User: The target is enoyl-CoA delta isomerase 3 from Arabidopsis thaliana.

Target sequence: MCTLEKRGDLFLLTLTGEDEHRFHPDTIASVLSLLEQAKSQSTKGSVLITTGHGKFFSNGFDLAWAQSAGHGAIKRMHQMVKSFKPVLAALLDLPMPTIAALNGHAAASGLMFALSHDYVFMRKDRGVLYMSEVDIGLPVPDYFSALVVAKVGSGIARRELLLSGKKLKGEEAVALGIVDSAAHDSAEGVVEATVSLGESLAAKKWNGEVYATIRKSLYPELCRMVDLTANNLATHNL

Starting binder: SLDEEVEAIGLSPDEIFNLYLKAYVYFMYTGDIREAFERALRTMGYSPEEVERYAPIFVRVVERNL

The two are predicted to dock like this:
Amino acid sequence: MCTLEKRGDLFLLTLTGEDEHRFHPDTIASVLSLLEQAKSQSTKGSVLITTGHGKFFSNGFDLAWAQSAGHGAIKRMHQMVKSFKPVLAALLDLPMPTIAALNGHAAASGLMFALSHDYVFMRKDRGVLYMSEVDIGLPVPDYFSALVVAKVGSGIARRELLLSGKKLKGEEAVALGIVDSAAHDSAEGVVEATVSLGESLAAKKWNGEVYATIRKSLYPELCRMVDLTANNLATHNL
Amino acid sequence: SLDEEVEAIGLSPDEIFNLYLKAYVYFMYTGDIREAFERALRTMGYSPEEVERYAPIFVRVVERNL
């Protein structure tokens, strides 16, 4: 369902398997395991790059799996939502820069997965970002809102994403400050661009623990919502 | 029976799944499954009387399926 490859200082995490890269509990557990592997193998100059294949980066949770349980659907949704939160926490805590290369569509928890990276690059020619909850009368999960607030600085951009349900193409997403780049006309081009950025960041040889500490300090409410606050700085009397 | 109480509400399987999605997300905010179903049912346009009657039914359904 996903793979991790090390290329020098770069870790390449690829979402594989079915076309939509849906976050079933097994896939979520695999992603979390690979993130823990990258953390355990990290050194100064480590960088994570995440991508998928085909038409989707990720289309979110495996709602068909939840629905197939009939009256058990809430339990299955709970399993996915509960197990996905640690994935976002693991990315925020990862002792390296993180870059998402969006080969295609990113929706719902798939978009949340993308936005939890430090940098997000999209294709210019294909793929949209979207949250359709407002269109279908579904409230947004609380830590999803916290992530959008943390990572999307403009109230107009937050409105377009969450309160309009607009499907944003790469150039629109860049213009709204949601992603960093949408300059390439292929999945391969986006991945090559993220590798180039990753090599540039790796050359800095930053201390990964310091990098993660700074990142978490930028997003105190998000960290609280994904349960990272248990290891926060304590006020000490000296 | 509980199955007969649910059937009498008249929701299709897809409508029940949408109710469960809404209720689950409200539950994340409230921590209270009864309140979550009350809010979800209100968003589907049910009257206060219907909400009061139906929410306990769905709470019992969820409890049976845990």

All structures and binding outcomes here are computed predictions, not measurements. What does K22R+V25F do in the first trial?

Advisor: Predicted binding is essentially unchanged, so the start remains the running best. In binder helix 2, Arg22 adds hydrogen bonds to the backbone of target Ile136 and Gly137. Phe25 keeps valine's contacts with target Pro139 and Pro141 and reaches Met77 and Leu138. Binder Phe17 and Met28 lose some packing, possibly offsetting this.

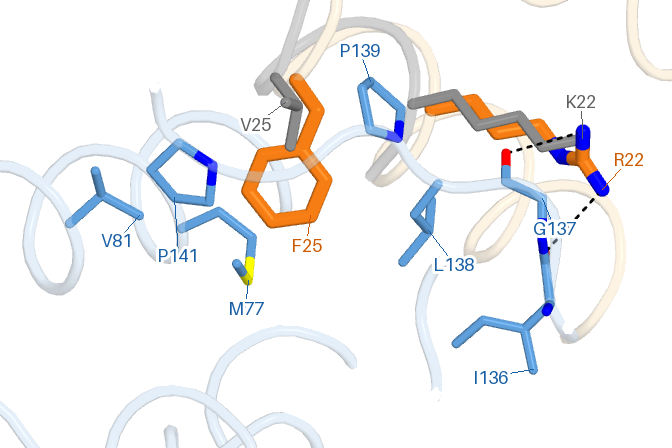
K22R+V25F near target Met77, Ile136 and Pro139, with old side chains gray, new ones orange and target residues blue. These views use one predicted model apiece and draw its polar contacts as dashes; the text follows the consensus of the predictions, so the two can differ.

User: What about S12A+D14S+V25F?

Advisor: This is neutral by the score and is not kept. Binder loop position 12 has no steady target contact either way. Phe25 again broadens the packing, while Ser14 loses aspartate's hydrogen bond to target Gln67, so the effects may cancel.

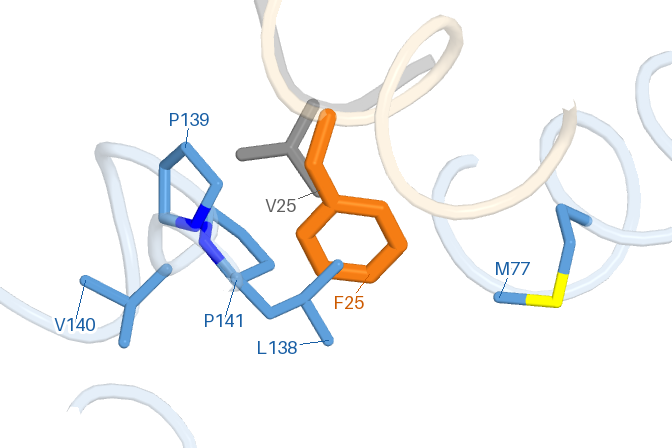
V25F beside target Met77, Leu138, Pro139 and Pro141.

User: And M28Q+Y29Q+T43Q?

Advisor: It is predicted to weaken binding greatly. Binder Met28 lies against target Val81, Pro141 and Tyr143, a largely nonpolar patch that polar glutamine hardly engages. Gln29 loses tyrosine's hydrogen bond to the target's Val140 backbone. A new bond from Gln43, in binder helix 3, to target Gly137 apparently cannot compensate.

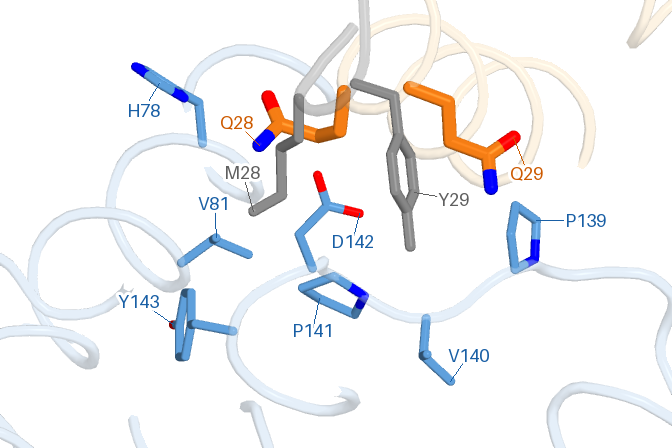
M28Q+Y29Q near target Val81, Val140, Pro141 and Tyr143.

User: How does L21W+Y24Q+N65S fare?

Advisor: It is far inferior by the score, and its placement is too uncertain to read new contacts. Originally, binder Leu21 touches target Met77 and Leu138, while binder Tyr24 hydrogen-bonds to target His78 amid Ile74, Met77 and Val81. Crowding at 21 or losing the ring at 24 could disrupt this core, though N65S may contribute.

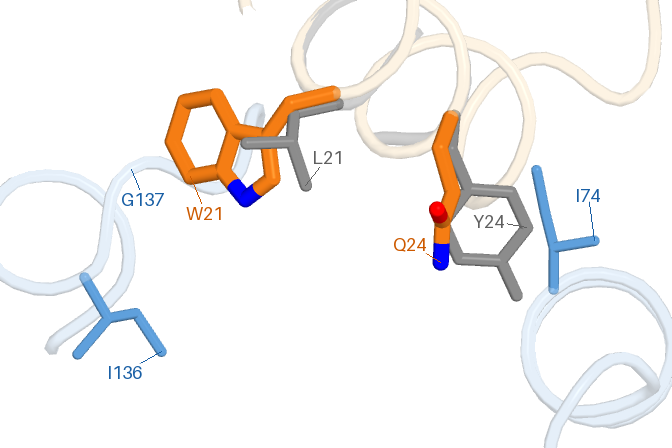
L21W+Y24Q, with the old binder overlaid on the new pose, near target Ile74, Ile136 and Gly137.

User: What happens with V25F+V61N?

Advisor: The pair is predicted to be harmful. Phe25 packs broadly, and Asn61 in binder helix 4 adds a hydrogen bond to the target's His71 backbone. However, binder Ile16 and Tyr20 lose contact with target His71 and Ile74, respectively. Since earlier combinations containing V25F are neutral, Asn61 is the likelier cause.

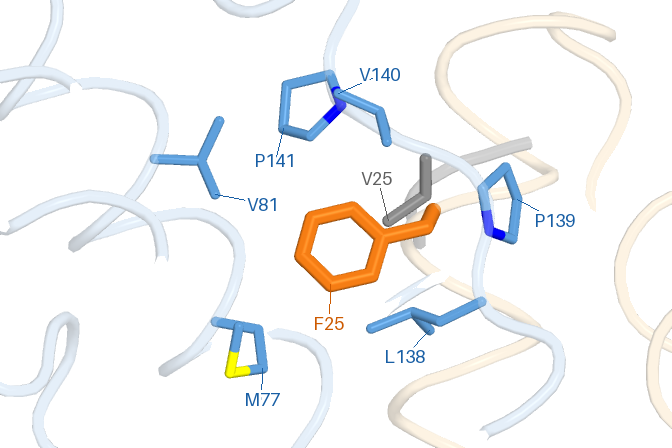
V25F among target Met77, Val81, Leu138 and Pro141.

User: And M28V+V61Y+N65R?

Advisor: Modelled binding weakens sharply. The shorter Val28 loses methionine's nonpolar patch. Tyr61 still meets target His71, but Arg65 only grazes it and gives up asparagine's contact with Gly72. Binder Phe37 also leaves target Ile74, so several losses may share the blame.

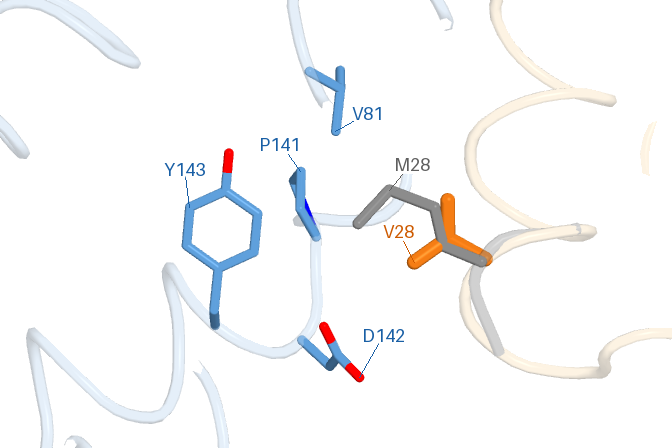
M28V near target Val81, Pro141, Asp142 and Tyr143.

User: What does F27W+Y29H do?

Advisor: It is predicted to strengthen binding and becomes the running best. Binder Trp27 reaches target Ile74, whereas phenylalanine has no steady contact. His29 preserves tyrosine's hydrogen bond to the target's Val140 backbone and adds another to Asp142. A compact ring with polar nitrogens plausibly suits these partners, but neither substitution is tested alone.

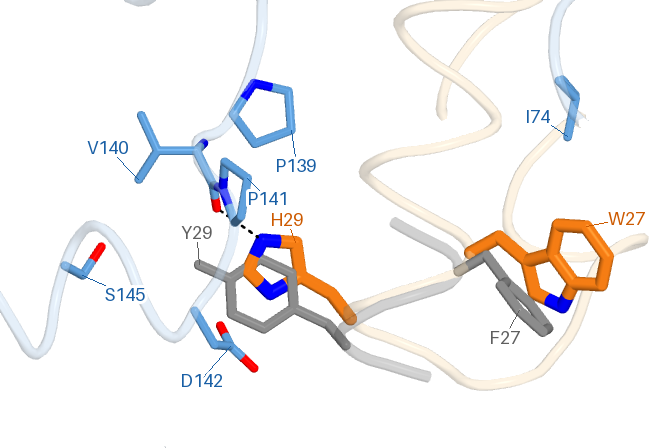
F27W+Y29H with target Ile74, Val140 and Asp142.

User: What if V25F+N65Y is added?

Advisor: The result is slightly superior by the score, and both substitutions carry forward. Compared with valine, Phe25 gives up target Val140 but gains Met77, Val81 and Pro141. Tyr65 covers target His71 and Gly72, where asparagine in this background meets only His71. The larger rings probably fill these surfaces better.

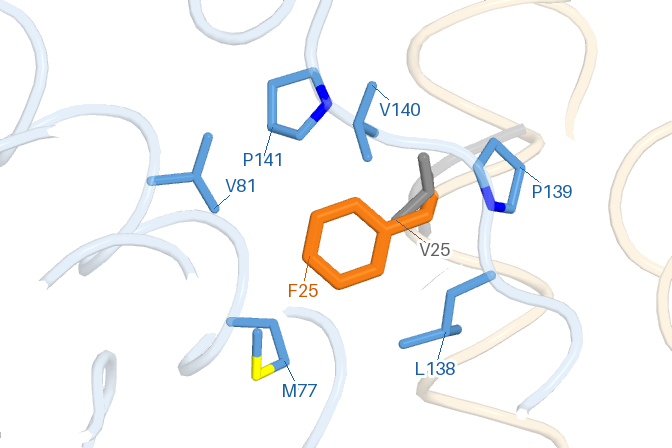
V25F with target Met77, Val81, Pro139 and Pro141.

User: How about Y26F+M28L+V61E?

Advisor: This is predicted to be slightly helpful and becomes the running best. Phe26 retains target Pro139, suggesting tyrosine's hydroxyl is dispensable. Leu28 keeps target Pro141 but loses Val81, and Glu61 touches target His71 as valine does. These contacts do not explain the gain.

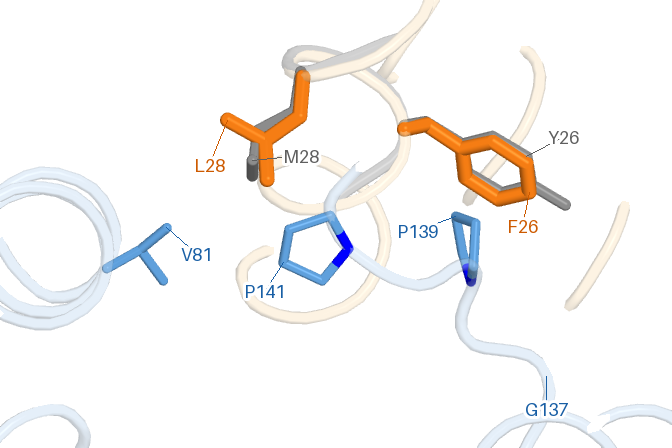
Y26F+M28L near target Val81, Pro139 and Pro141.

User: What comes of D14S+K22L?

Advisor: Predicted binding is much weaker, so neither is kept. Ser14 loses the hydrogen bond to target Gln67. Leu22 still touches target Leu138, but lacks lysine's amine for bonding to the Ile136 backbone. D14S also appears in a neutral trial, which points toward K22L, although V25F may mask a cost there.

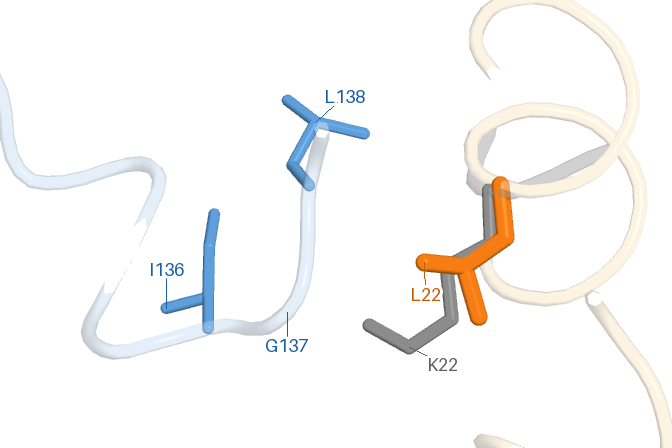
K22L beside target Ile136, Gly137 and Leu138.

User: And I16K+K22R+F58L?

Advisor: By the score, it is inferior to the running best. Arg22 reproduces lysine's contacts, and binder position 58 has no steady target contact, though shrinking it could affect the fold. Lys16 largely loses isoleucine's packing against target His71, and binder Glu61 loses that contact too. This may outweigh new contacts with target Leu238.

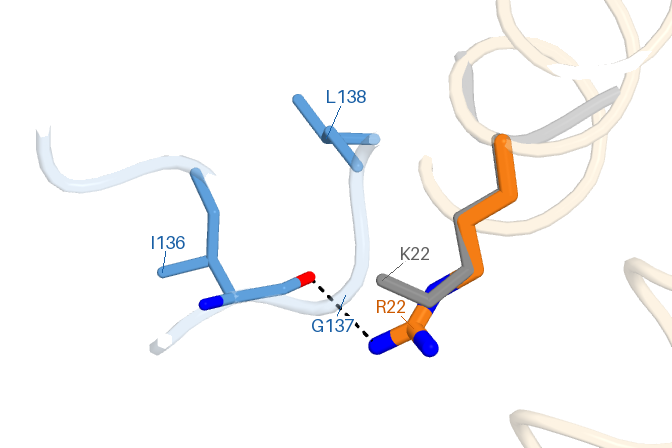
K22R next to target Ile136, Gly137 and Leu138.

User: How does D14L+Y65W compare?

Advisor: It is predicted to weaken binding and is dropped. Trp65 extends tyrosine's contacts to target Lys75, but nonpolar Leu14 cannot hydrogen-bond to target Gln67. Binder Ile16, Phe17 and Phe37 also shed contacts. Either the missing bond or the bulkier ring could be responsible.

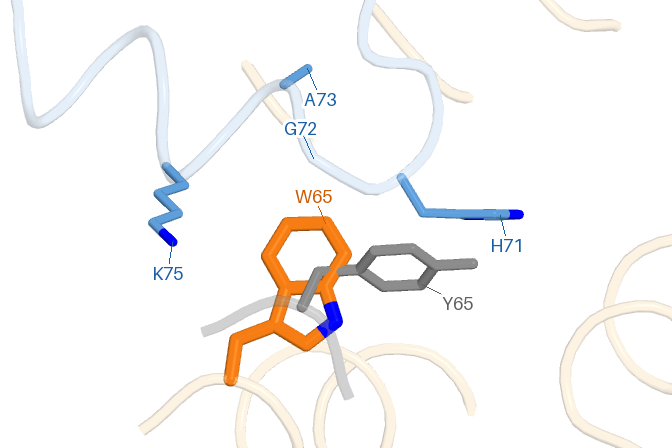
Y65W near target His71, Gly72 and Lys75.

User: What about E61V+Y65F?

Advisor: The pair is predicted to be harmless but no better, so the running best stands. Val61 keeps target His71, and Phe65 keeps target His71 and Gly72, although binder Ile16 loses its contact. Neither glutamate's charge nor tyrosine's hydroxyl seems essential.

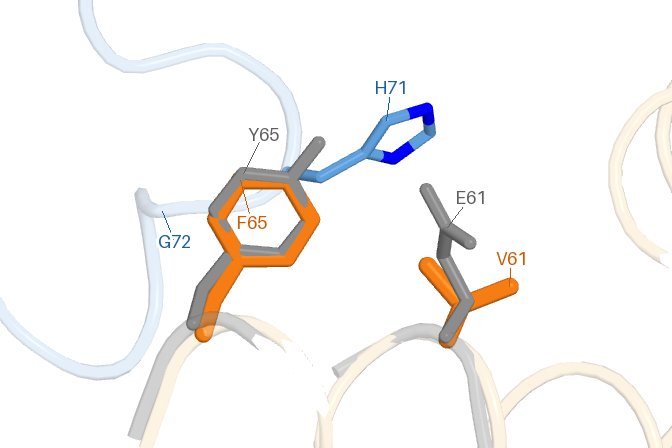
E61V+Y65F beside target His71 and Gly72.

User: And F17N+F26I?

Advisor: These substitutions are predicted to be harmful and are not kept. Binder Phe17 spans target Leu63, Ala66, Gln67 and Ala73, whereas small, polar asparagine reaches only Gln67. Binder Asp14 also loses its hydrogen bond. Ile26 retains target Pro139, so the lost ring at 17 is the likelier explanation.

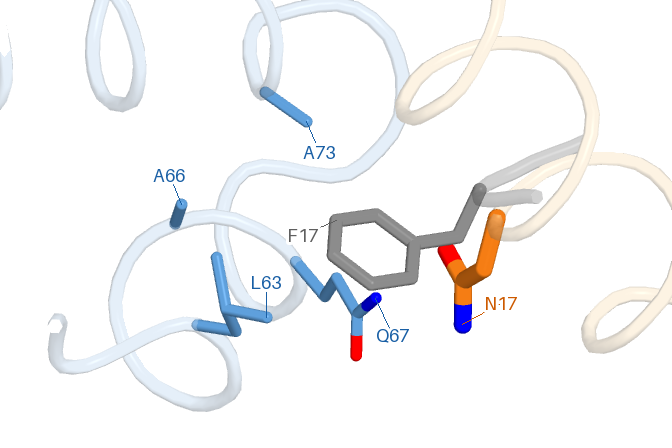
F17N with target Leu63, Ala66, Gln67 and Ala73.

User: Which design is best overall, and what does this target want?

Advisor: The best carries V25F+Y26F+F27W+M28L+Y29H+V61E+N65Y. It is far superior to the start by the score, with a confidently predicted interface.

Final binder: SLDEEVEAIGLSPDEIFNLYLKAYFFWLHTGDIREAFERALRTMGYSPEEVERYAPIFVREVERYL

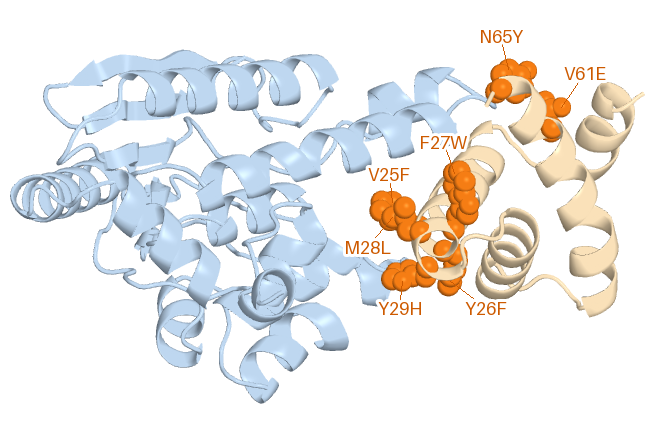
The final complex, with the target pale blue, the binder pale orange and substituted side chains as orange spheres.

The predictions favor a hydrophobic, largely aromatic face on binder helix 2. Binder Phe17 covers the patch around target Leu63, and Tyr20 and Tyr24 combine packing with hydrogen bonds to target His71 and His78, respectively. Binder Leu21, Phe25, Phe26 and Leu28 together cover target Met77, Val81, Leu138, Pro139 and Pro141. Binder Trp27 arrives with a gain, but is not a steady contact in the final interface.

Around that face, they favor hydrogen-bonding side chains: binder Asp14 for target Gln67, lysine or arginine at 22 for the target's Ile136 backbone, and His29 for target Val140 and Asp142. Near target His71, they favor binder Ile16, glutamate or valine at 61, and tyrosine or phenylalanine at 65.

They disfavor combinations that put polar residues at binder positions 16, 17 or 28, valine at 28, asparagine at 61 or leucine at 14 or 22, or that disturb Leu21 and Tyr24 together. Because every trial combines substitutions, these preferences for individual positions remain inferences.